Notes on a minibinder for bacterial inorganic pyrophosphatase

A carboxylate on a protein surface is comfortable in water, and a binder that covers it must offer something in return. That was the chemical problem at this site on bacterial inorganic pyrophosphatase, where aspartates and glutamates lie among exposed backbone, basic side chains and a few hydrophobic patches. Every structure and binding effect described here was predicted by computation, not measured.

Target sequence: MDISKIKIGEVPNKLNAVIEIPYGSNIKYELDKESGAIMVDRVMYSAMFYPANYGFIPNTLADDGDPIDVLVLNEYPIQAGAVIPCRLIGVLLMEDESGMDEKLLAVPVSKIDPRYDDIKTLNDLPKASLDKIKNFFETYKMLEPNKWVKVKEFAGIEKASEILENSIKNYK

The starting design, a 78-residue helical minibinder, was the first incumbent: NEKPFLLKLILRKMRRAMFELLANPDLDPGVRARAEATLRTLNRMARENYDERRRYEAKYGSRRAEEPASAARAALNQ

In silico complex, binder last:
């Protein structure tokens, strides 16, 4: 799979997310370009499992020099390496030892999973779901040496779209 | 070799300085033009650096590749 050939889609309503860590997993996967195999990159230190399908938007350059990260908030595991079309509903703003570290928040598009059609913004999610995501990111690096996280706030679609569009522009 | 992960931190700091400079709406147009050109160069270097870090991680594993950068991050954040 050549990640550079995966189209981003249309901001904010149809974005292609490449999944690295399935919902409920603590294993990070990675495509090995030489063999074409999906390899286990590492087992995360934390005993906690990812509260969403975690990945990135291809062909983007975030503030920290990596592609922009995304959480796809469906509660079924999506196979590592799979590409899922999703739509933005917000962003989690946080900082870690490498600087600003934004996590876009998205749900599958209606064609993939219509159960999220009524989720338009983060305010349509249960507060407990947002609290679980926040708690996970506040704590998931605690066992890793010299790593820390400060979770700042959730922000809406307008801020999420601005961040994503800037990361697309910076990639060019 | 851990130099690609140190370079990640250096590039992030330099790009942040350019973003902060460019955030001033009253910035002299000549200074703005030079800062924008510098940022384009730094962005290209960051993309190339990401590819280099991924190649290194594929060869040596991400946990081992990141250990020296943790100390460098502490130094750069002071």
């Amino acid at each position: 799979m050549d990640i550079s050939k995966i189209k981003i889609g249309e901001v904010p309503n149809k974005l292609n997310a490449v999944i690295e860590i399935p919902y409920g997993s603590n294993i990070k996967y990675e495509l090995d370009k030489e063999s074409g195999a999906i390899m286990v990159d590492r087992v995360m230190y934390s005993a906690m499992f990812y509260p969403a399908n975690y990945g990135f938007i291809p062909n983007t350059l975030a503030d920290d020099g990596d592609p922009i990260d995304v959480l796809v908030l469906n509660e079924y595991p999506i196979q590592a390496g799979a590409v899922i079309p999703c739509r933005l509903i917000g962003v989690l703003l946080m900082e870690d030892e490498s600087g600003m570290d934004e996590k876009l928040l998205a749900v599958p598009v209606s064609k993939i999973d219509p159960r999220y059609d009524d989720i338009k913004t983060l305010n349509d999610l249960p507060k407990a779901s947002l609290d679980k995501i926040k708690n996970f990111f506040e704590t998931y690096k605690m066992l890793e040496p010299n790593k820390w996280v400060k979770v700042k706030e959730f922000a809406g679609i307008e801020k999420a779209s601005e961040i994503l569009e800037n990361s697309i522009k910076n990639y060019k | 070799n851990e130099k690609p992960f140190l370079l990640k931190l250096i590039l992030r700091k330099m790009r942040r300085a350019m973003f902060e400079l460019l955030a001033n709406p009253d910035l002299d147009p000549g200074v703005r033009a030079r800062a924008e050109a510098t940022l384009r160069t730094l962005n290209r270097m960051a993309r190339e650096n990401y590819d280099e870090r991924r190649r290194y991680e594929a060869k040596y594993g991400s946990r081992r590749a990141e250990e020296p950068a943790s100390a460098a991050r502490a130094a750069l954040n002071q």

Each round applied mutations to the incumbent, the best design so far, and was compared with it. Target residues are labelled as such; all others belong to the binder.

Round 1. R to D at position 12, R to Y at 15 and R to N at 63 scored far below the incumbent. On the first helix, R12 had hydrogen-bonded to the backbone of target S98, and R15 to that of target A62 and D63. On the third, R63 had engaged target V43 and Y45. The variant could not be placed reliably. Losing these arginines while adding a carboxylate near target D64 plausibly hurt, though the effects could not be separated.

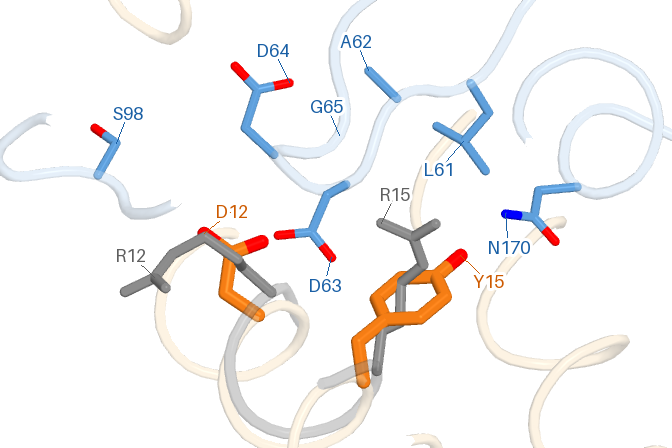
R15Y and R12D, laid onto the incumbent's pose near target L61 to G65 and S98, with old side chains gray, new ones orange and target residues blue. Here and below, any dashes link polar atoms that lie close in one sampled model; only those that persist from model to model count as bonds in the text.

Round 2. With Y to W at position 56, S to G at 62 and R to L at 73, computed binding stayed level and the incumbent remained. Neither aromatic at 56 had a lasting contact. Glycine gave up the serine's hydrogen bonds to target D41 and R42, and leucine lost the packing against target E97 and S98, so those interactions appeared dispensable.

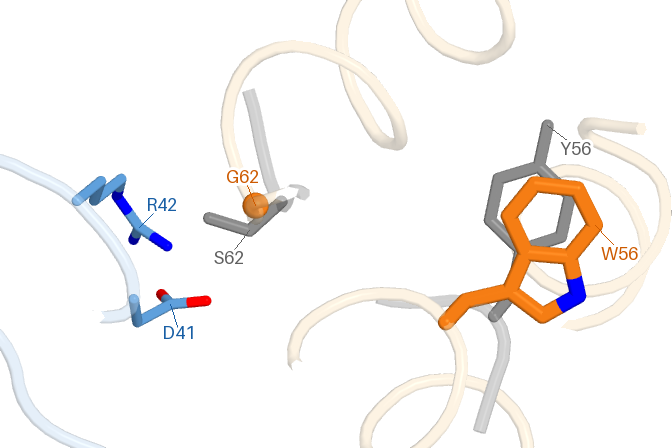
S62G and Y56W, with target D41 and R42.

Round 3. E to Y at position 66 and R to E at 73 scored about even with the incumbent and were not kept. E66, on the third helix, had formed a salt bridge with target K147, which tyrosine only grazed. E73 still lay against target E97. Tolerance of a charge reversal there suggested a peripheral, solvated position.

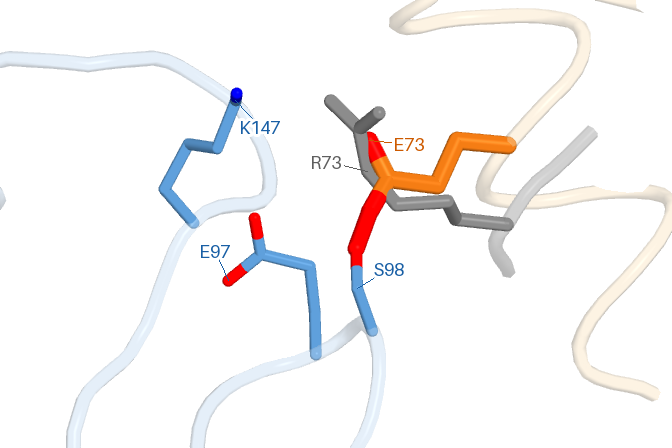
R73E, with target E97, S98 and K147.

Round 4. F to R at position 19 and R to L at 73 left computed binding essentially unchanged, and the incumbent stood. On the first helix, position 19 traded packing on target N170 for a salt bridge with target D63, while L73 only brushed target E97 and S98. The new ion pair may merely have repaid the lost packing and its own desolvation.

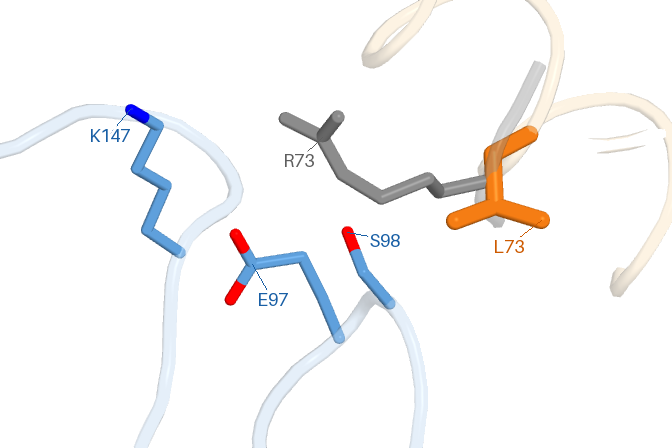
R73L, with target E97, S98 and K147.

Round 5. Computed binding fell steeply with R to H at position 15 and R to Q at 53, and both were dropped. R15 had packed on target L61 while bonding to the adjoining backbone. R53, on the second helix, had held the same loop through the backbone of target G65 and a salt bridge with target D66. No dependable pose emerged, perhaps because histidine and glutamine lack arginine's reach and reliable positive charge.

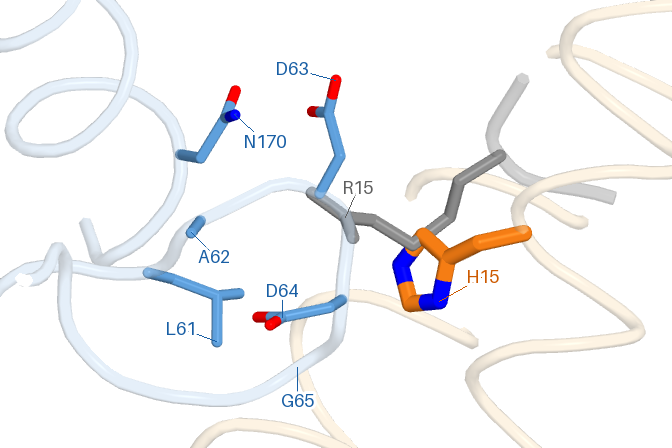
R15H, with target L61 to G65 and N170.

Round 6. R to Y at position 15, R to Y at 54 and S to Y at 70 put the variant far below the incumbent. R54, on the second helix, had made salt bridges with target E20 and E30, and S70 had rested against target N146. The binding mode became uncertain. Neutral rings cannot replace ion pairs, and their bulk may also have interfered.

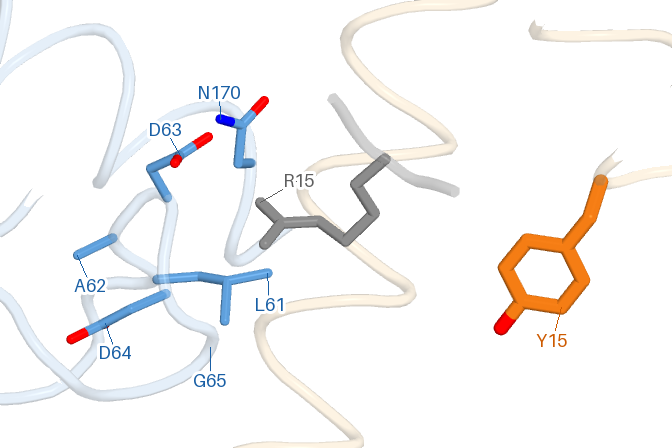
R15Y, laid onto the incumbent's pose beside target L61 to G65 and N170.

Round 7. K to N at position 8, A to K at 58 and E to D at 66 made no clear difference to computed binding and were set aside. The pose shifted. Position 8 exchanged a salt bridge with target D66 for a hydrogen bond to the backbone of target D64. K58 paired with target D32, where alanine had made no steady contact, while the shorter D66 lost target K147. Gains and losses seemed to cancel.

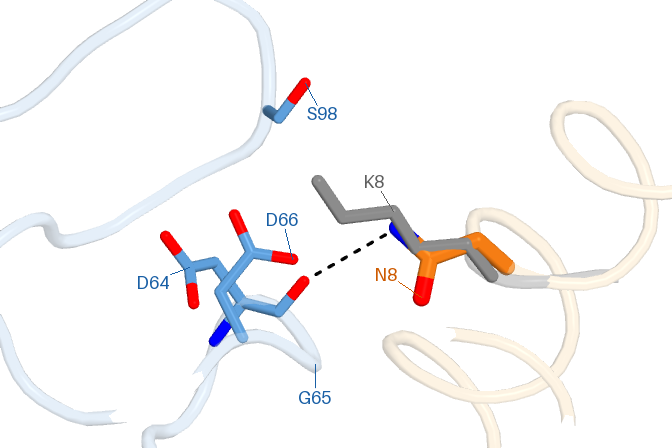
K8N, with target D64, G65, D66 and S98.

Round 8. After R to A at position 12, R to L at 16 and R to Q at 47, the design scored alongside the incumbent, which stayed. A12 kept only glancing contact with the acidic loop, and L16 lost the salt bridge to target D63. Q47, on the second helix, still packed on target Y171, added target L61, and moved its hydrogen bond from the backbone of target Y171 to that of target K172. Evidently not every arginine was needed.

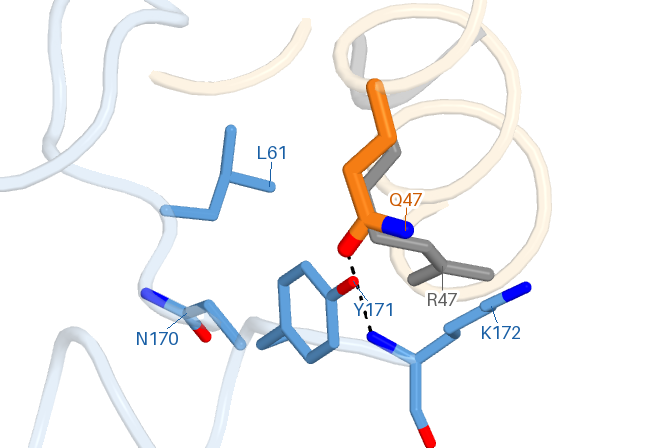
R47Q, with target L61, N170, Y171 and K172.

Round 9. A to L at position 46, R to K at 47 and R to Y at 63 sent computed binding down and were discarded. K47 preserved the arginine's contacts, and Y63 lost the hydrogen bond to target Y45 but kept the packing. L46 touched target G65 as well as target L61. Meanwhile K8 lost its salt bridge, and R15 left target L61 and A62 for a salt bridge with target D63. The larger leucine may have crowded the loop.

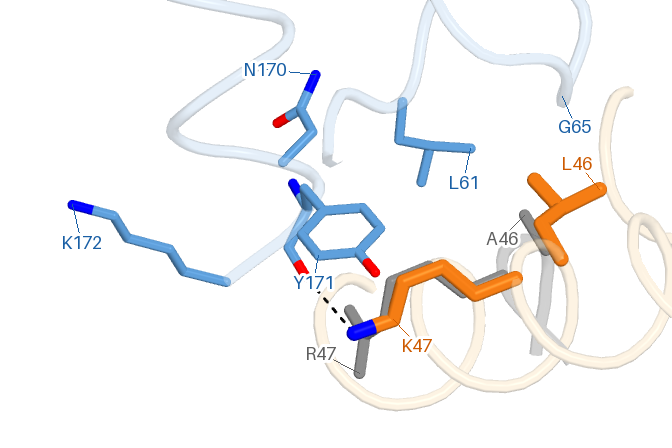
R47K and A46L, with target L61, G65 and N170 to K172.

Round 10. R to T at position 12, R to F at 47 and S to K at 62 scored well below the incumbent. T12 hardly reached the target, but neither had the tolerated alanine. F47 packed on target Y171 without a backbone hydrogen bond, and K62 replaced serine's hydrogen bonds with a positive charge beside target R42. Those two changes seemed the likelier causes.

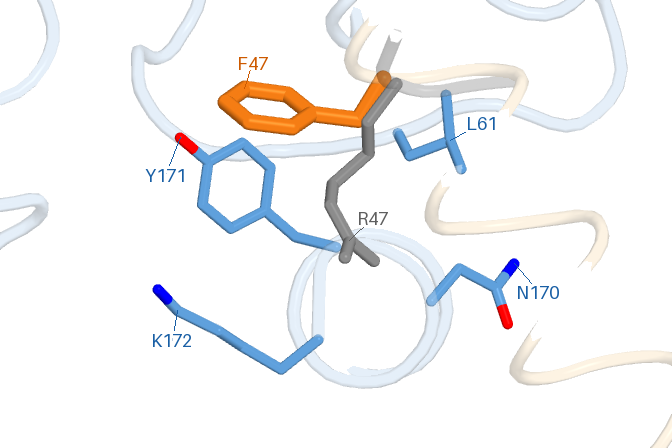
R47F, with target L61 and N170 to K172.

Round 11. E to Y at position 2, E to R at 57 and S to T at 70 scored above the incumbent, and all were carried forward. Position 2 remained away from the target, and T70 packed on target N146 as serine had. On the second helix, E57 had sat near the like charge of target E30; R57 formed a salt bridge with it and packed on target D41. Turning repulsion into attraction probably explained the gain, despite nearby target K28, but the mutation was never tested alone.

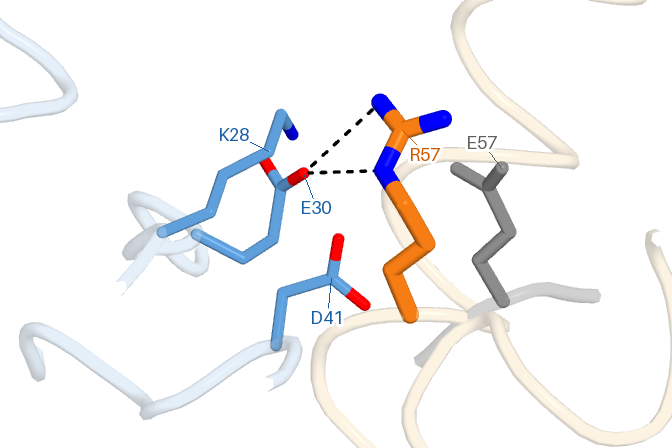
E57R, with target K28, E30 and D41.

Round 12. Computed binding went down with R to N at position 12, R to Y at 53 and R to M at 54, so none was kept. N12 hydrogen-bonded to target backbone but lacked the salt bridge R12 now made with target D96. Y53 let go of target G65 and D66. M54 still packed on target E30, without the salt bridge or the bond to the backbone of target L31. Since position 12 had accepted alanine, suspicion fell on 53 and 54.

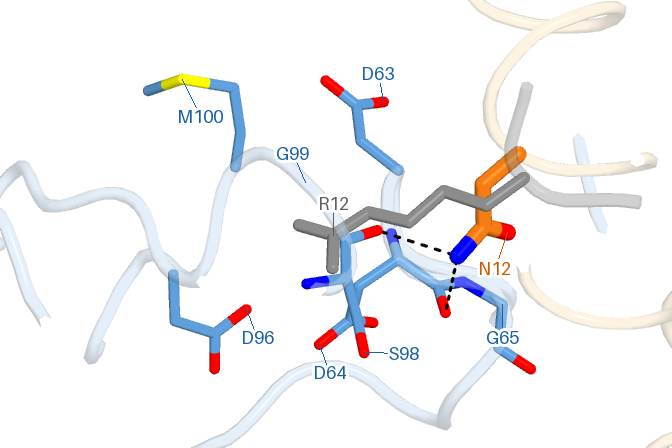
R12N, with target D63 to G65, D96 and S98 to M100.

Round 13. F to H at position 19 and R to A at 73 scored on a par with the incumbent and did not replace it. Histidine only skimmed target N170, where phenylalanine had packed, and alanine shed an already faint contact with target E97 and S98. Both positions again looked permissive.

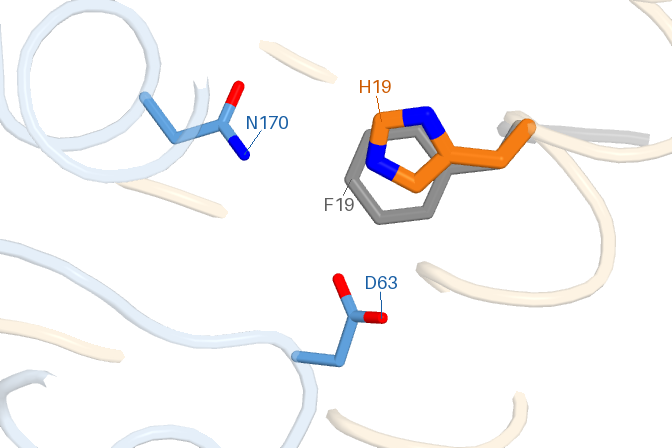
F19H, with target D63 and N170.

Round 14. N to T at position 43, R to L at 47 and A to G at 58, all on the second helix, drove computed binding sharply down and were rejected. N43 and R47 had bonded to the backbone of target N170 and Y171 respectively, and A58 had packed on target D32. No trustworthy pose was found. Leucine's side chain cannot donate a hydrogen bond, threonine may have been too short, and glycine may have loosened the helix.

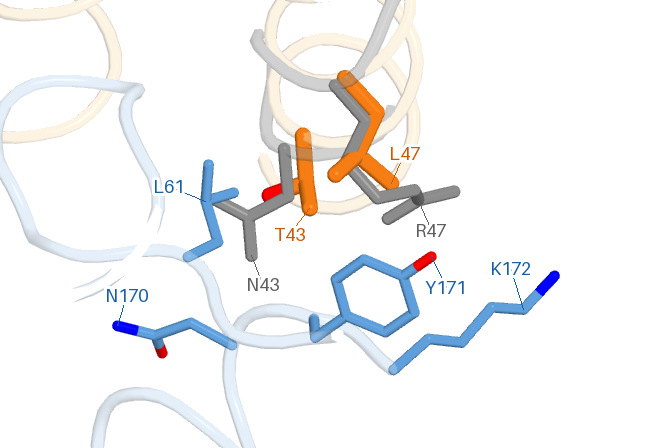
R47L and N43T, with target L61 and N170 to K172.

Round 15. The variant with R to K at position 15, R to K at 54 and E to F at 66 scored far below the incumbent. K15 made only marginal contact with target A62 and D63, and K54 kept the bond to target L31 but lost the salt bridge with target E30. F66 replaced salt bridges to target R42 and K147 with packing, and N43 lost its backbone hydrogen bond. Both lysines preserved charge, suggesting that arginine's broad, multi-donor guanidinium group mattered.

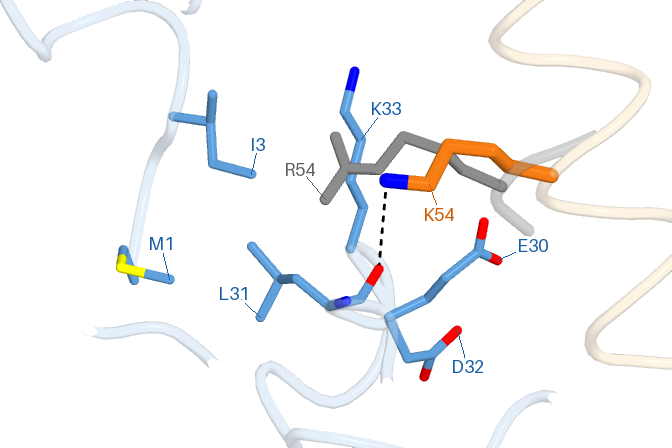
R54K, with target M1, I3 and E30 to K33.

Round 16. R to N at position 15 and Y to T at 50 lowered computed binding greatly and were abandoned. Y50, on the second helix, had packed on target D66 and P67, along the loop that R15 held. The variant had no well-defined pose; both replacements were probably too short to keep those contacts.

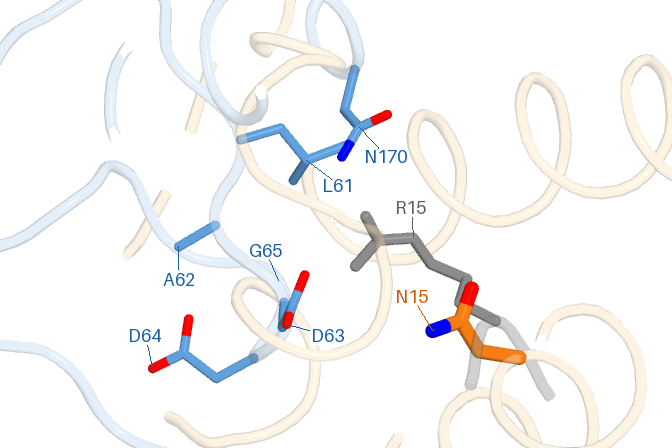
R15N, laid onto the incumbent's pose beside target L61 to G65 and N170.

Round 17. With N to S at position 1 and R to Y at 73, computed binding went up, and the variant became the incumbent. Position 1 had no steady target contact before or after, and tyrosine lost the arginine's slight contact with target E97 and S98. The contacts did not explain the gain.

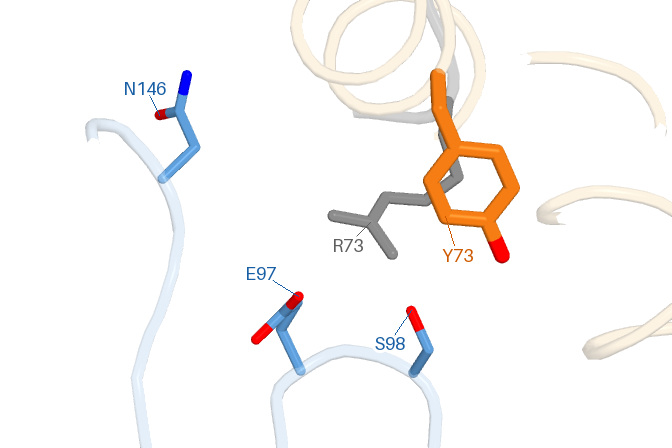
R73Y, with target E97, S98 and N146.

That design, carrying the mutations of rounds 11 and 17, was the best overall. It scored far above the start, and its predicted interface was confident.

Final sequence: SYKPFLLKLILRKMRRAMFELLANPDLDPGVRARAEATLRTLNRMARENYDERRRYRAKYGSRRAEEPATAAYAALNQ

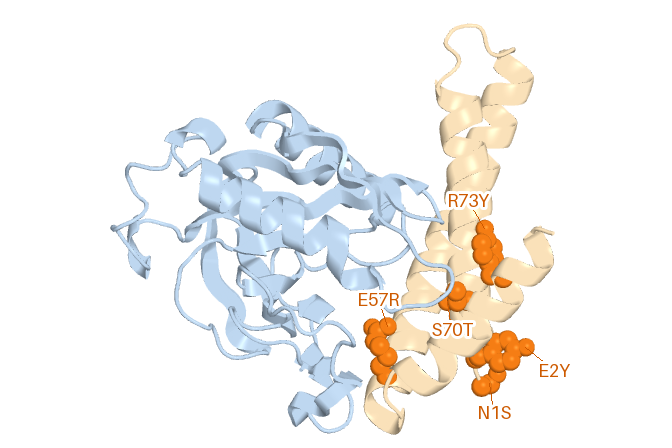
The final complex, with the target pale blue, the binder pale orange and side chains that differ from the start as orange spheres.

The predictions favored a binder that gripped the target's L61 to P67 loop with arginines at 15 and 53, an aromatic at 50 and a small residue at 46. Every variant lacking R15 scored far lower, although each carried other mutations too. Facing target E30, they favored arginine at 54 and 57. Near the target's C-terminus, they favored polar side chains able to reach its backbone: asparagine at 43, and arginine or glutamine at 47. On the third helix, R63 served target V43 and Y45, and a small residue suited 62, while positions 19 and 73 accepted varied chemistry. The predictions argued against acids facing target carboxylates, lysine at 62 beside target R42, hydrophobic replacements for backbone-binding donors, and treating lysine as interchangeable with arginine.